How do you grip a protein surface where greasy side chains, exposed backbone and charges of both signs lie side by side? This site on CheW, a chemotaxis protein from Gammaproteobacteria, poses that problem. Its strands mix isoleucines and valines with glutamates, and a nearby loop carries arginines.

The target sequence is: MQAITENTQSLQYLTFQSRQDCYAIEILSIKEIIELGSVTKVPLMPEFIKGVINLRGSVVPVIDLSARLCGEVIEVGRRTCIIICEFSISDNLIEMGVIVDGVNEVIEVDAKDLTNSPQFGAQIRADFIASMVRRGDELLIALDLEKVLSVEEMAELIELSERGSHLGESA

The starting minibinder, 74 residues long, is: GPRFRMSGRFFEDDEEEAEAAMDRLIARLGVTEEEFEELFELAEEMVRERDPDADDDEVANGAYIILLNLAISQ

Predicted structure:
């Protein structure tokens, strides 16, 4: 019981690679990490929306993080994987996948090592940055996944999937 | 063991970083070195069953991911 209150001051992050840079996301958002398999493309979507996968019977949209952050499609390598994240949106639990170049480790970060001041000259949009994580002599960008994954792009993907399903049934 | 199989495969030419990452994973899982070796071997078997064509590097990477998932679930 008391550990829950104290844990709000010590956050846990997964560190991972996207292109040549290391990022972090809070593990509370992470459901699991899976290998990159076949991704079903969804027509008329921005290039950073790779498509959808079947995760144990559920349709899960997958985002190319490299394309989202810097506009360049990921080059798939041996460590490429998908971080499956879970969000509560309008009282629904939504799963989304984020393709990354590789995962590194889970770290525990004290609140004193988190700052809300984005670095000037950051290479990605400032609204994608939840905080900066200090680890030794390094500063890592902790991503705001709700911003990176954009509710608008999700809504469009969901609506197009529903419309495509109705058209297929009619045909 | 797992440290030997992982050296130089995930962190090219940086055995010290790979060993440090493994040490931290072992500590986070709360297991002994022997228990970790057994878990890693079991994870490698799981990867090979899912992908019989995986090479040794892919198997080791997949096993590491399985153990990371275990650590995340704690």

All structures and binding effects here come from computer modelling, not from measurement.

The starting binder lays helix 4 against CheW's strands, while helix 2 and a loop add charged and polar contacts. Each trial makes substitutions in the incumbent, the best design so far. Target residues are always labelled as CheW's; all others are the binder's.

## Trial 1: positions 55, 58 and 69

D to N at position 55, E to L at 58 and N to H at 69 have a strongly negative predicted effect. In the incumbent, loop residue D55 forms a salt bridge with CheW's R78, which E58 on helix 4 grazes, and N69 hydrogen-bonds to the backbone of CheW's I33. The variant cannot be placed reliably, but lost charge and altered hydrogen-bond geometry are plausible costs.

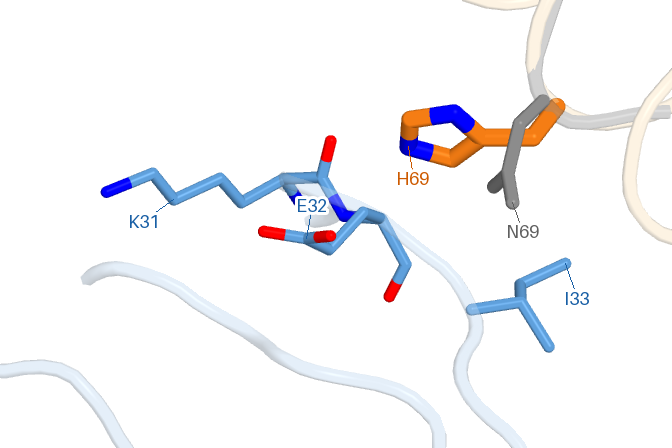
N to H at position 69, overlaid on the incumbent's pose, with the old side chain gray, the new one orange and CheW's K31, E32 and I33 blue. Throughout, dashed lines are the polar contacts of just the one model drawn; the text goes by what most predictions agree on, which may be fewer bonds.

## Trial 2: positions 11, 68 and 72

With F to M at position 11, L to K at 68 and I to Y at 72, the modelled interaction gets weaker. Loop residue F11 only brushes CheW, but L68 and I72 on helix 4 cover a hydrophobic patch, CheW's I30, I33, V103 and V106. The new pose is uncertain; a charge and a bulky ring may fit that patch poorly.

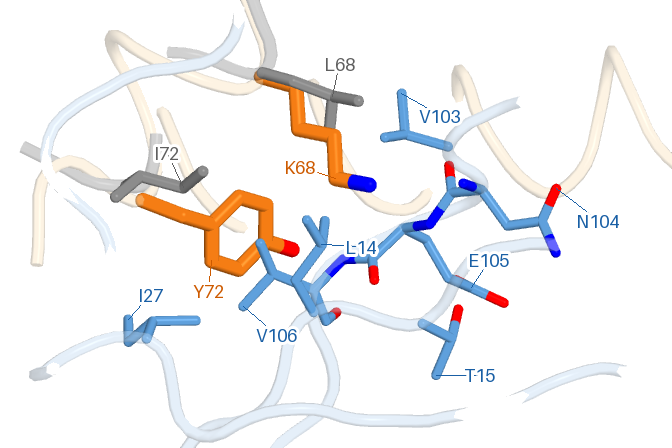
L to K at position 68 and I to Y at 72, overlaid near CheW's L14, V103 and V106.

## Trial 3: positions 28 and 55

R to L at position 28 and D to L at 55 are strongly disfavored by the calculation. R28 on helix 2 hydrogen-bonds to CheW's Q12 and rests on its V106. No dependable pose emerges, but leucine can supply neither that hydrogen bond nor D55's salt bridge.

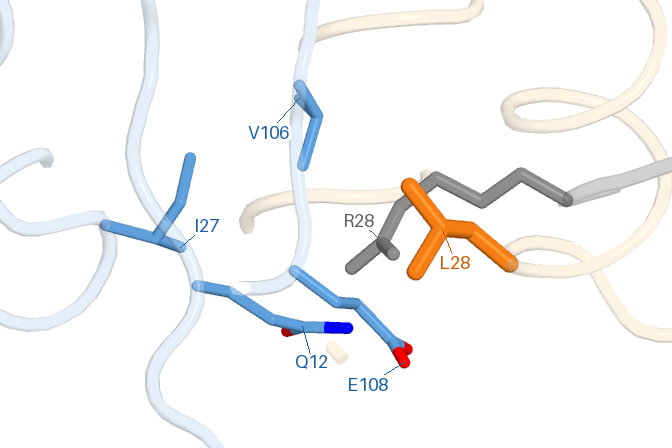
R to L at position 28, with CheW's Q12, V106 and E108.

## Trial 4: positions 11 and 65

F to H at position 11 with I to W at 65 is computed to be very unfavorable. I65 on helix 4 sits against CheW's I33. Tryptophan may be too large there, though the variant's placement is unclear and the loop substitution could contribute.

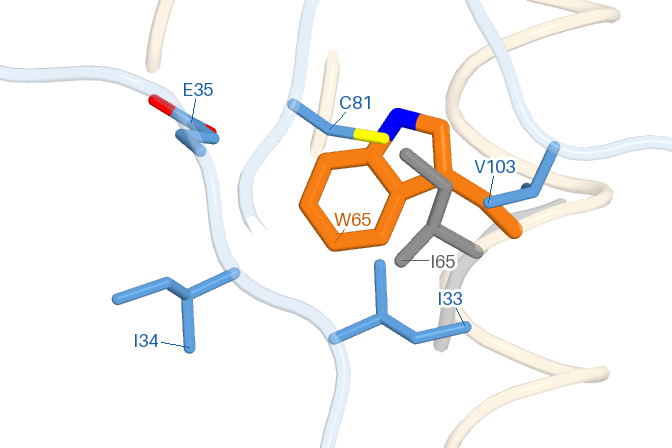
I to W at position 65, with CheW's I33, I34 and C81.

## Trial 5: positions 68 and 69

L to M at position 68 and N to I at 69 make the modelled interaction much weaker. The new contacts are unresolved. Methionine keeps the hydrophobic character facing CheW's V103, whereas isoleucine's side chain cannot hydrogen-bond to the backbone of CheW's I33, so position 69 is the likelier cause.

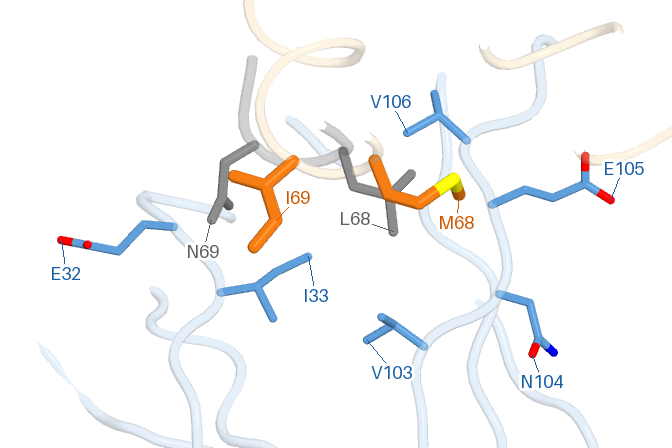
L to M at position 68 and N to I at 69, overlaid near CheW's E32, I33 and V103.

## Trial 6: positions 11, 64 and 65

For F to Y at position 11, Y to L at 64 and I to E at 65, the predicted effect is sharply negative. Y64 on helix 4 hydrogen-bonds to the backbone of CheW's N104. Although no pose is trustworthy, leucine lacks the hydroxyl for that bond, and burying glutamate against CheW's I33 would probably be costly.

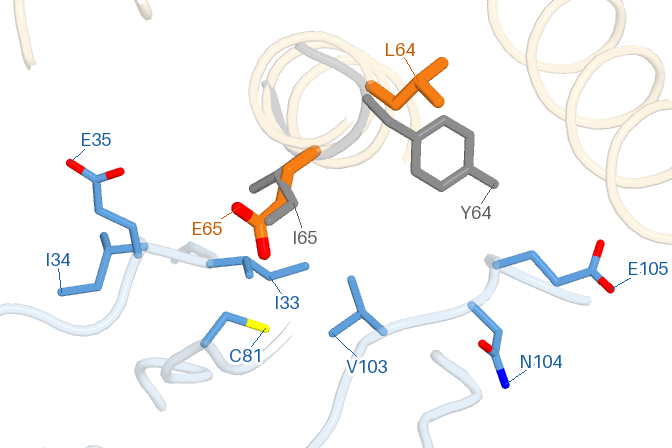
Y to L at position 64 and I to E at 65, overlaid near CheW's I33 and N104.

## Trial 7: positions 10, 24 and 55

The calculation heavily disfavors F to I at position 10, R to E at 24 and D to G at 55 together. F10 on helix 1 skims CheW's R79, while R24 on helix 2 forms a salt bridge with CheW's E105. The variant finds no clear pose; reversing that charge could bring repulsion just as D55's bridge disappears.

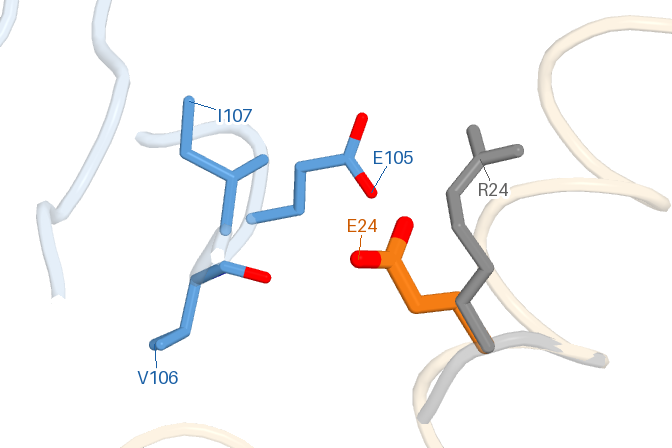
R to E at position 24, overlaid near CheW's E105, V106 and I107.

## Trial 8: positions 64 and 72

Y to E at position 64 and I to V at 72 are computed to be unfavorable. Both side chains get shorter, so they may no longer reach CheW's N104 backbone and hydrophobic patch, respectively. The pose is too uncertain to confirm this.

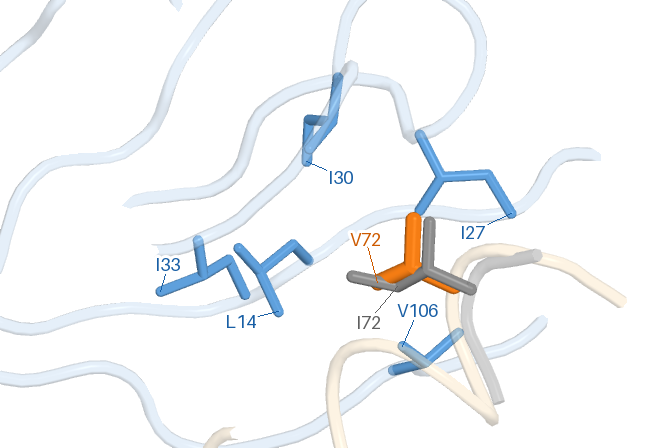
I to V at position 72, with CheW's I30, I33 and V106.

## Trial 9: positions 24 and 55

R to K at position 24 and D to P at 55 weaken the modelled interaction. Lysine could still pair with CheW's E105, but proline offers CheW's R78 no charge and constrains the loop. Without a reliable pose, both remain suspects.

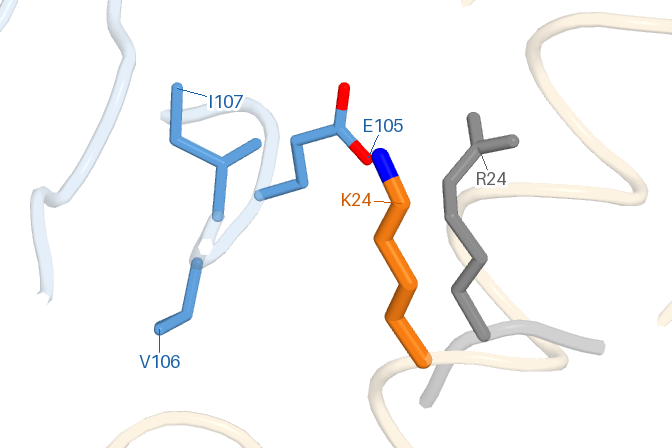
R to K at position 24, with CheW's E105, V106 and I107.

## Trial 10: positions 61 and 68

N to E at position 61 and L to V at 68 have a negative predicted effect. N61 on helix 4 lightly touches CheW's R78 and R79, where an acid looks reasonable. The new arrangement is unresolved, but valine may fall short of CheW's V103, and it suits helices less than leucine does.

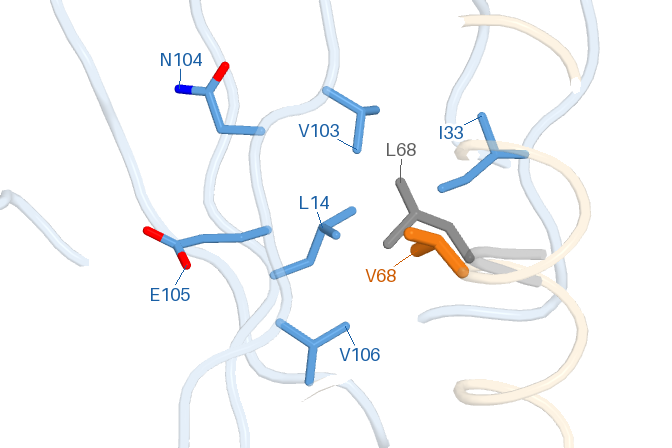
L to V at position 68, with CheW's L14, I33 and V103.

## Trial 11: positions 55 and 68

D to Y at position 55 and L to R at 68 are disfavored by the calculation. This variant also lacks a firm placement. It removes the acid paired with CheW's R78 and puts a charge where leucine meets CheW's V103, and either could hurt.

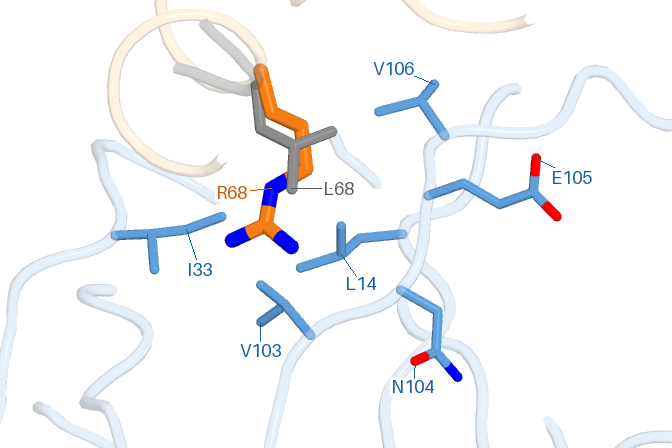
L to R at position 68, overlaid near CheW's L14, I33 and V103.

## Trial 12: positions 10 and 68

After F to Q at position 10 and L to T at 68, the modelled interaction gets far weaker. Hydrophobic residues beside CheW's R79 and V103 both turn polar. Poorer packing is a reasonable guess, with no convincing pose to check it against.

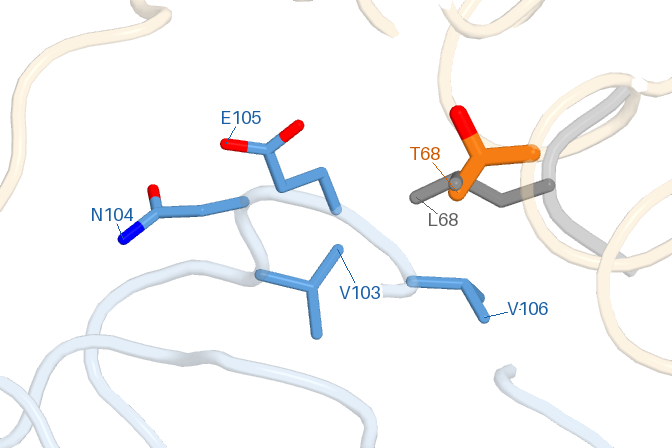
L to T at position 68, overlaid near CheW's V103 and V106.

## Trial 13: positions 12 and 66

E to R at position 12 and I to R at 66 have a positive predicted effect, and this variant replaces the starting design as incumbent. Neither position 12, in a loop, nor 66, on helix 4, touches CheW steadily before or after. The contacts do not explain the gain.

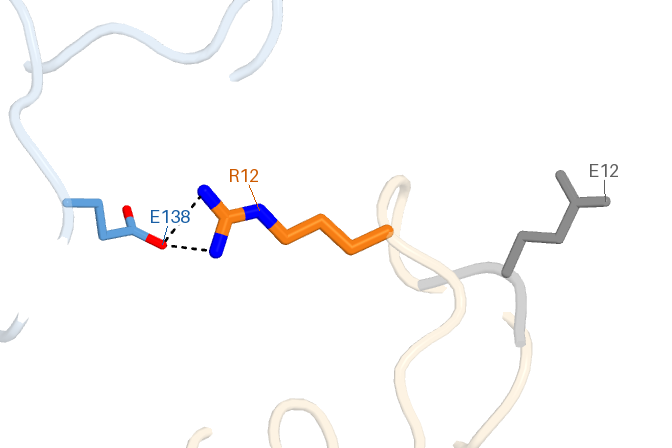
E to R at position 12, with CheW's E138 and the old binder overlaid on the new pose.

## Trial 14: positions 10, 21 and 42

F to L at position 10, A to I at 21 and L to A at 42 are computed to be highly favorable, and all carry forward. Where F10 grazes CheW's R79 and N104, L10 makes backbone hydrogen bonds with CheW's R78 and R79. On helix 2, the larger I21 settles against CheW's E105, which alanine scarcely reaches. Position 42, on helix 3, has no lasting target contact either way.

Elsewhere, R9 gains a backbone hydrogen bond to CheW's R78, and R12 leans on that arginine despite their like charges. D55 loses its salt bridge, and I72 leaves CheW's I30 and V106. This suggests a broader repositioning, for which no single substitution can be credited.

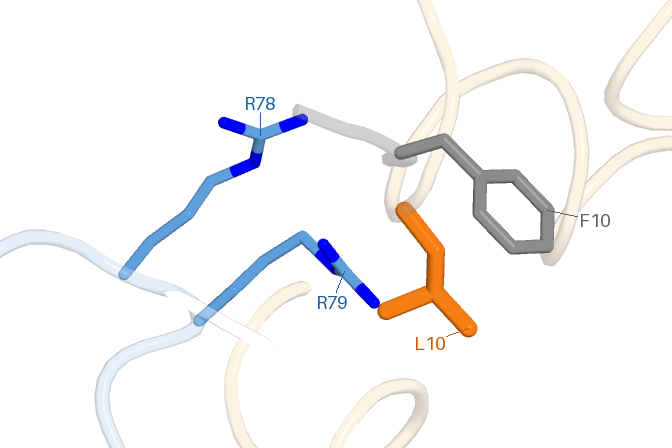
F to L at position 10, with CheW's R78 and R79 and the old binder overlaid on the new pose.

## Trial 15: positions 7 and 36

With S to A at position 7 and F to M at 36, the modelled interaction gets stronger, and both are kept. These positions, on helices 1 and 3, make no steady target contact before or after, so the effect is presumably indirect. D57, N61 and I65 gain packing against CheW's R78, R79 and I34, respectively. Meanwhile, G62 loses a backbone hydrogen bond to CheW's E35, and L68 comes away from CheW's L14.

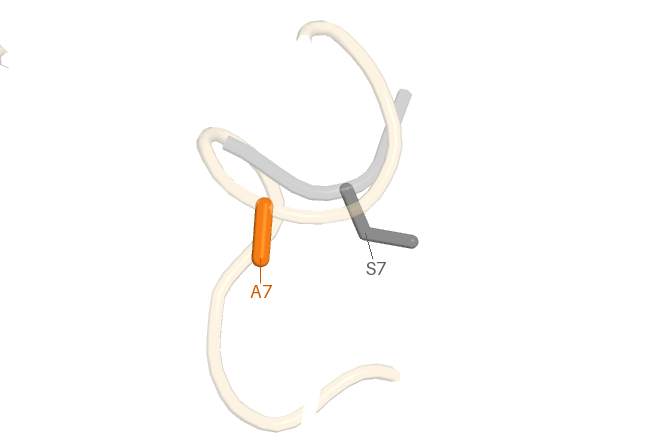
S to A at position 7, with no CheW residue close enough to draw.

## What CheW wants from a binder

The best design combines the substitutions of trials 13, 14 and 15, and its confidently modelled interface is strongly favored over the start.

Its sequence is: GPRFRMAGRLFRDDEEEAEAIMDRLIARLGVTEEEMEELFEAAEEMVRERDPDADDDEVANGAYIRLLNLAISQ

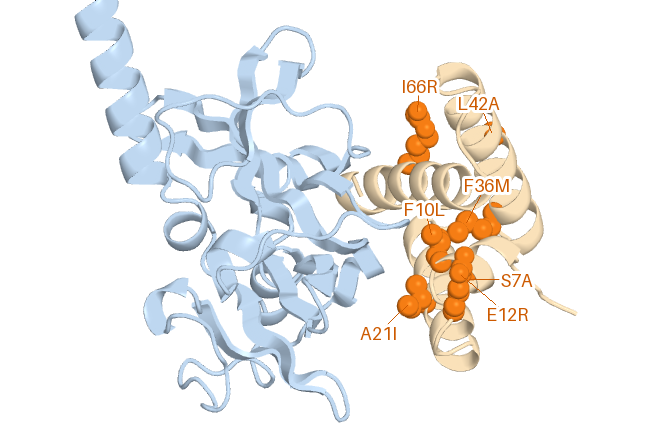
The final complex, with CheW pale blue, the binder pale orange and side chains that differ from the start as orange spheres.

The predictions favor aliphatic side chains at 65, 68 and 72 around CheW's I33 and V103, with Y64 and N69 hydrogen-bonding to the target's backbone. On helix 2, they favor arginines at 24 and 28 facing CheW's E105 and E108, with I21 adding packing. CheW's R78 and R79 loop is best met by backbone hydrogen bonds and packing from positions 9 to 12, supported by D57 and N61.

The calculations disfavor variants that put charged, polar or bulky aromatic residues on the hydrophobic face of helix 4, remove its hydrogen-bonding groups, or reverse the charge at 24. Variants replacing D55 also fare poorly, although its salt bridge later disappears. Since every trial combines substitutions, these predicted preferences are firmer as a pattern than at any single position.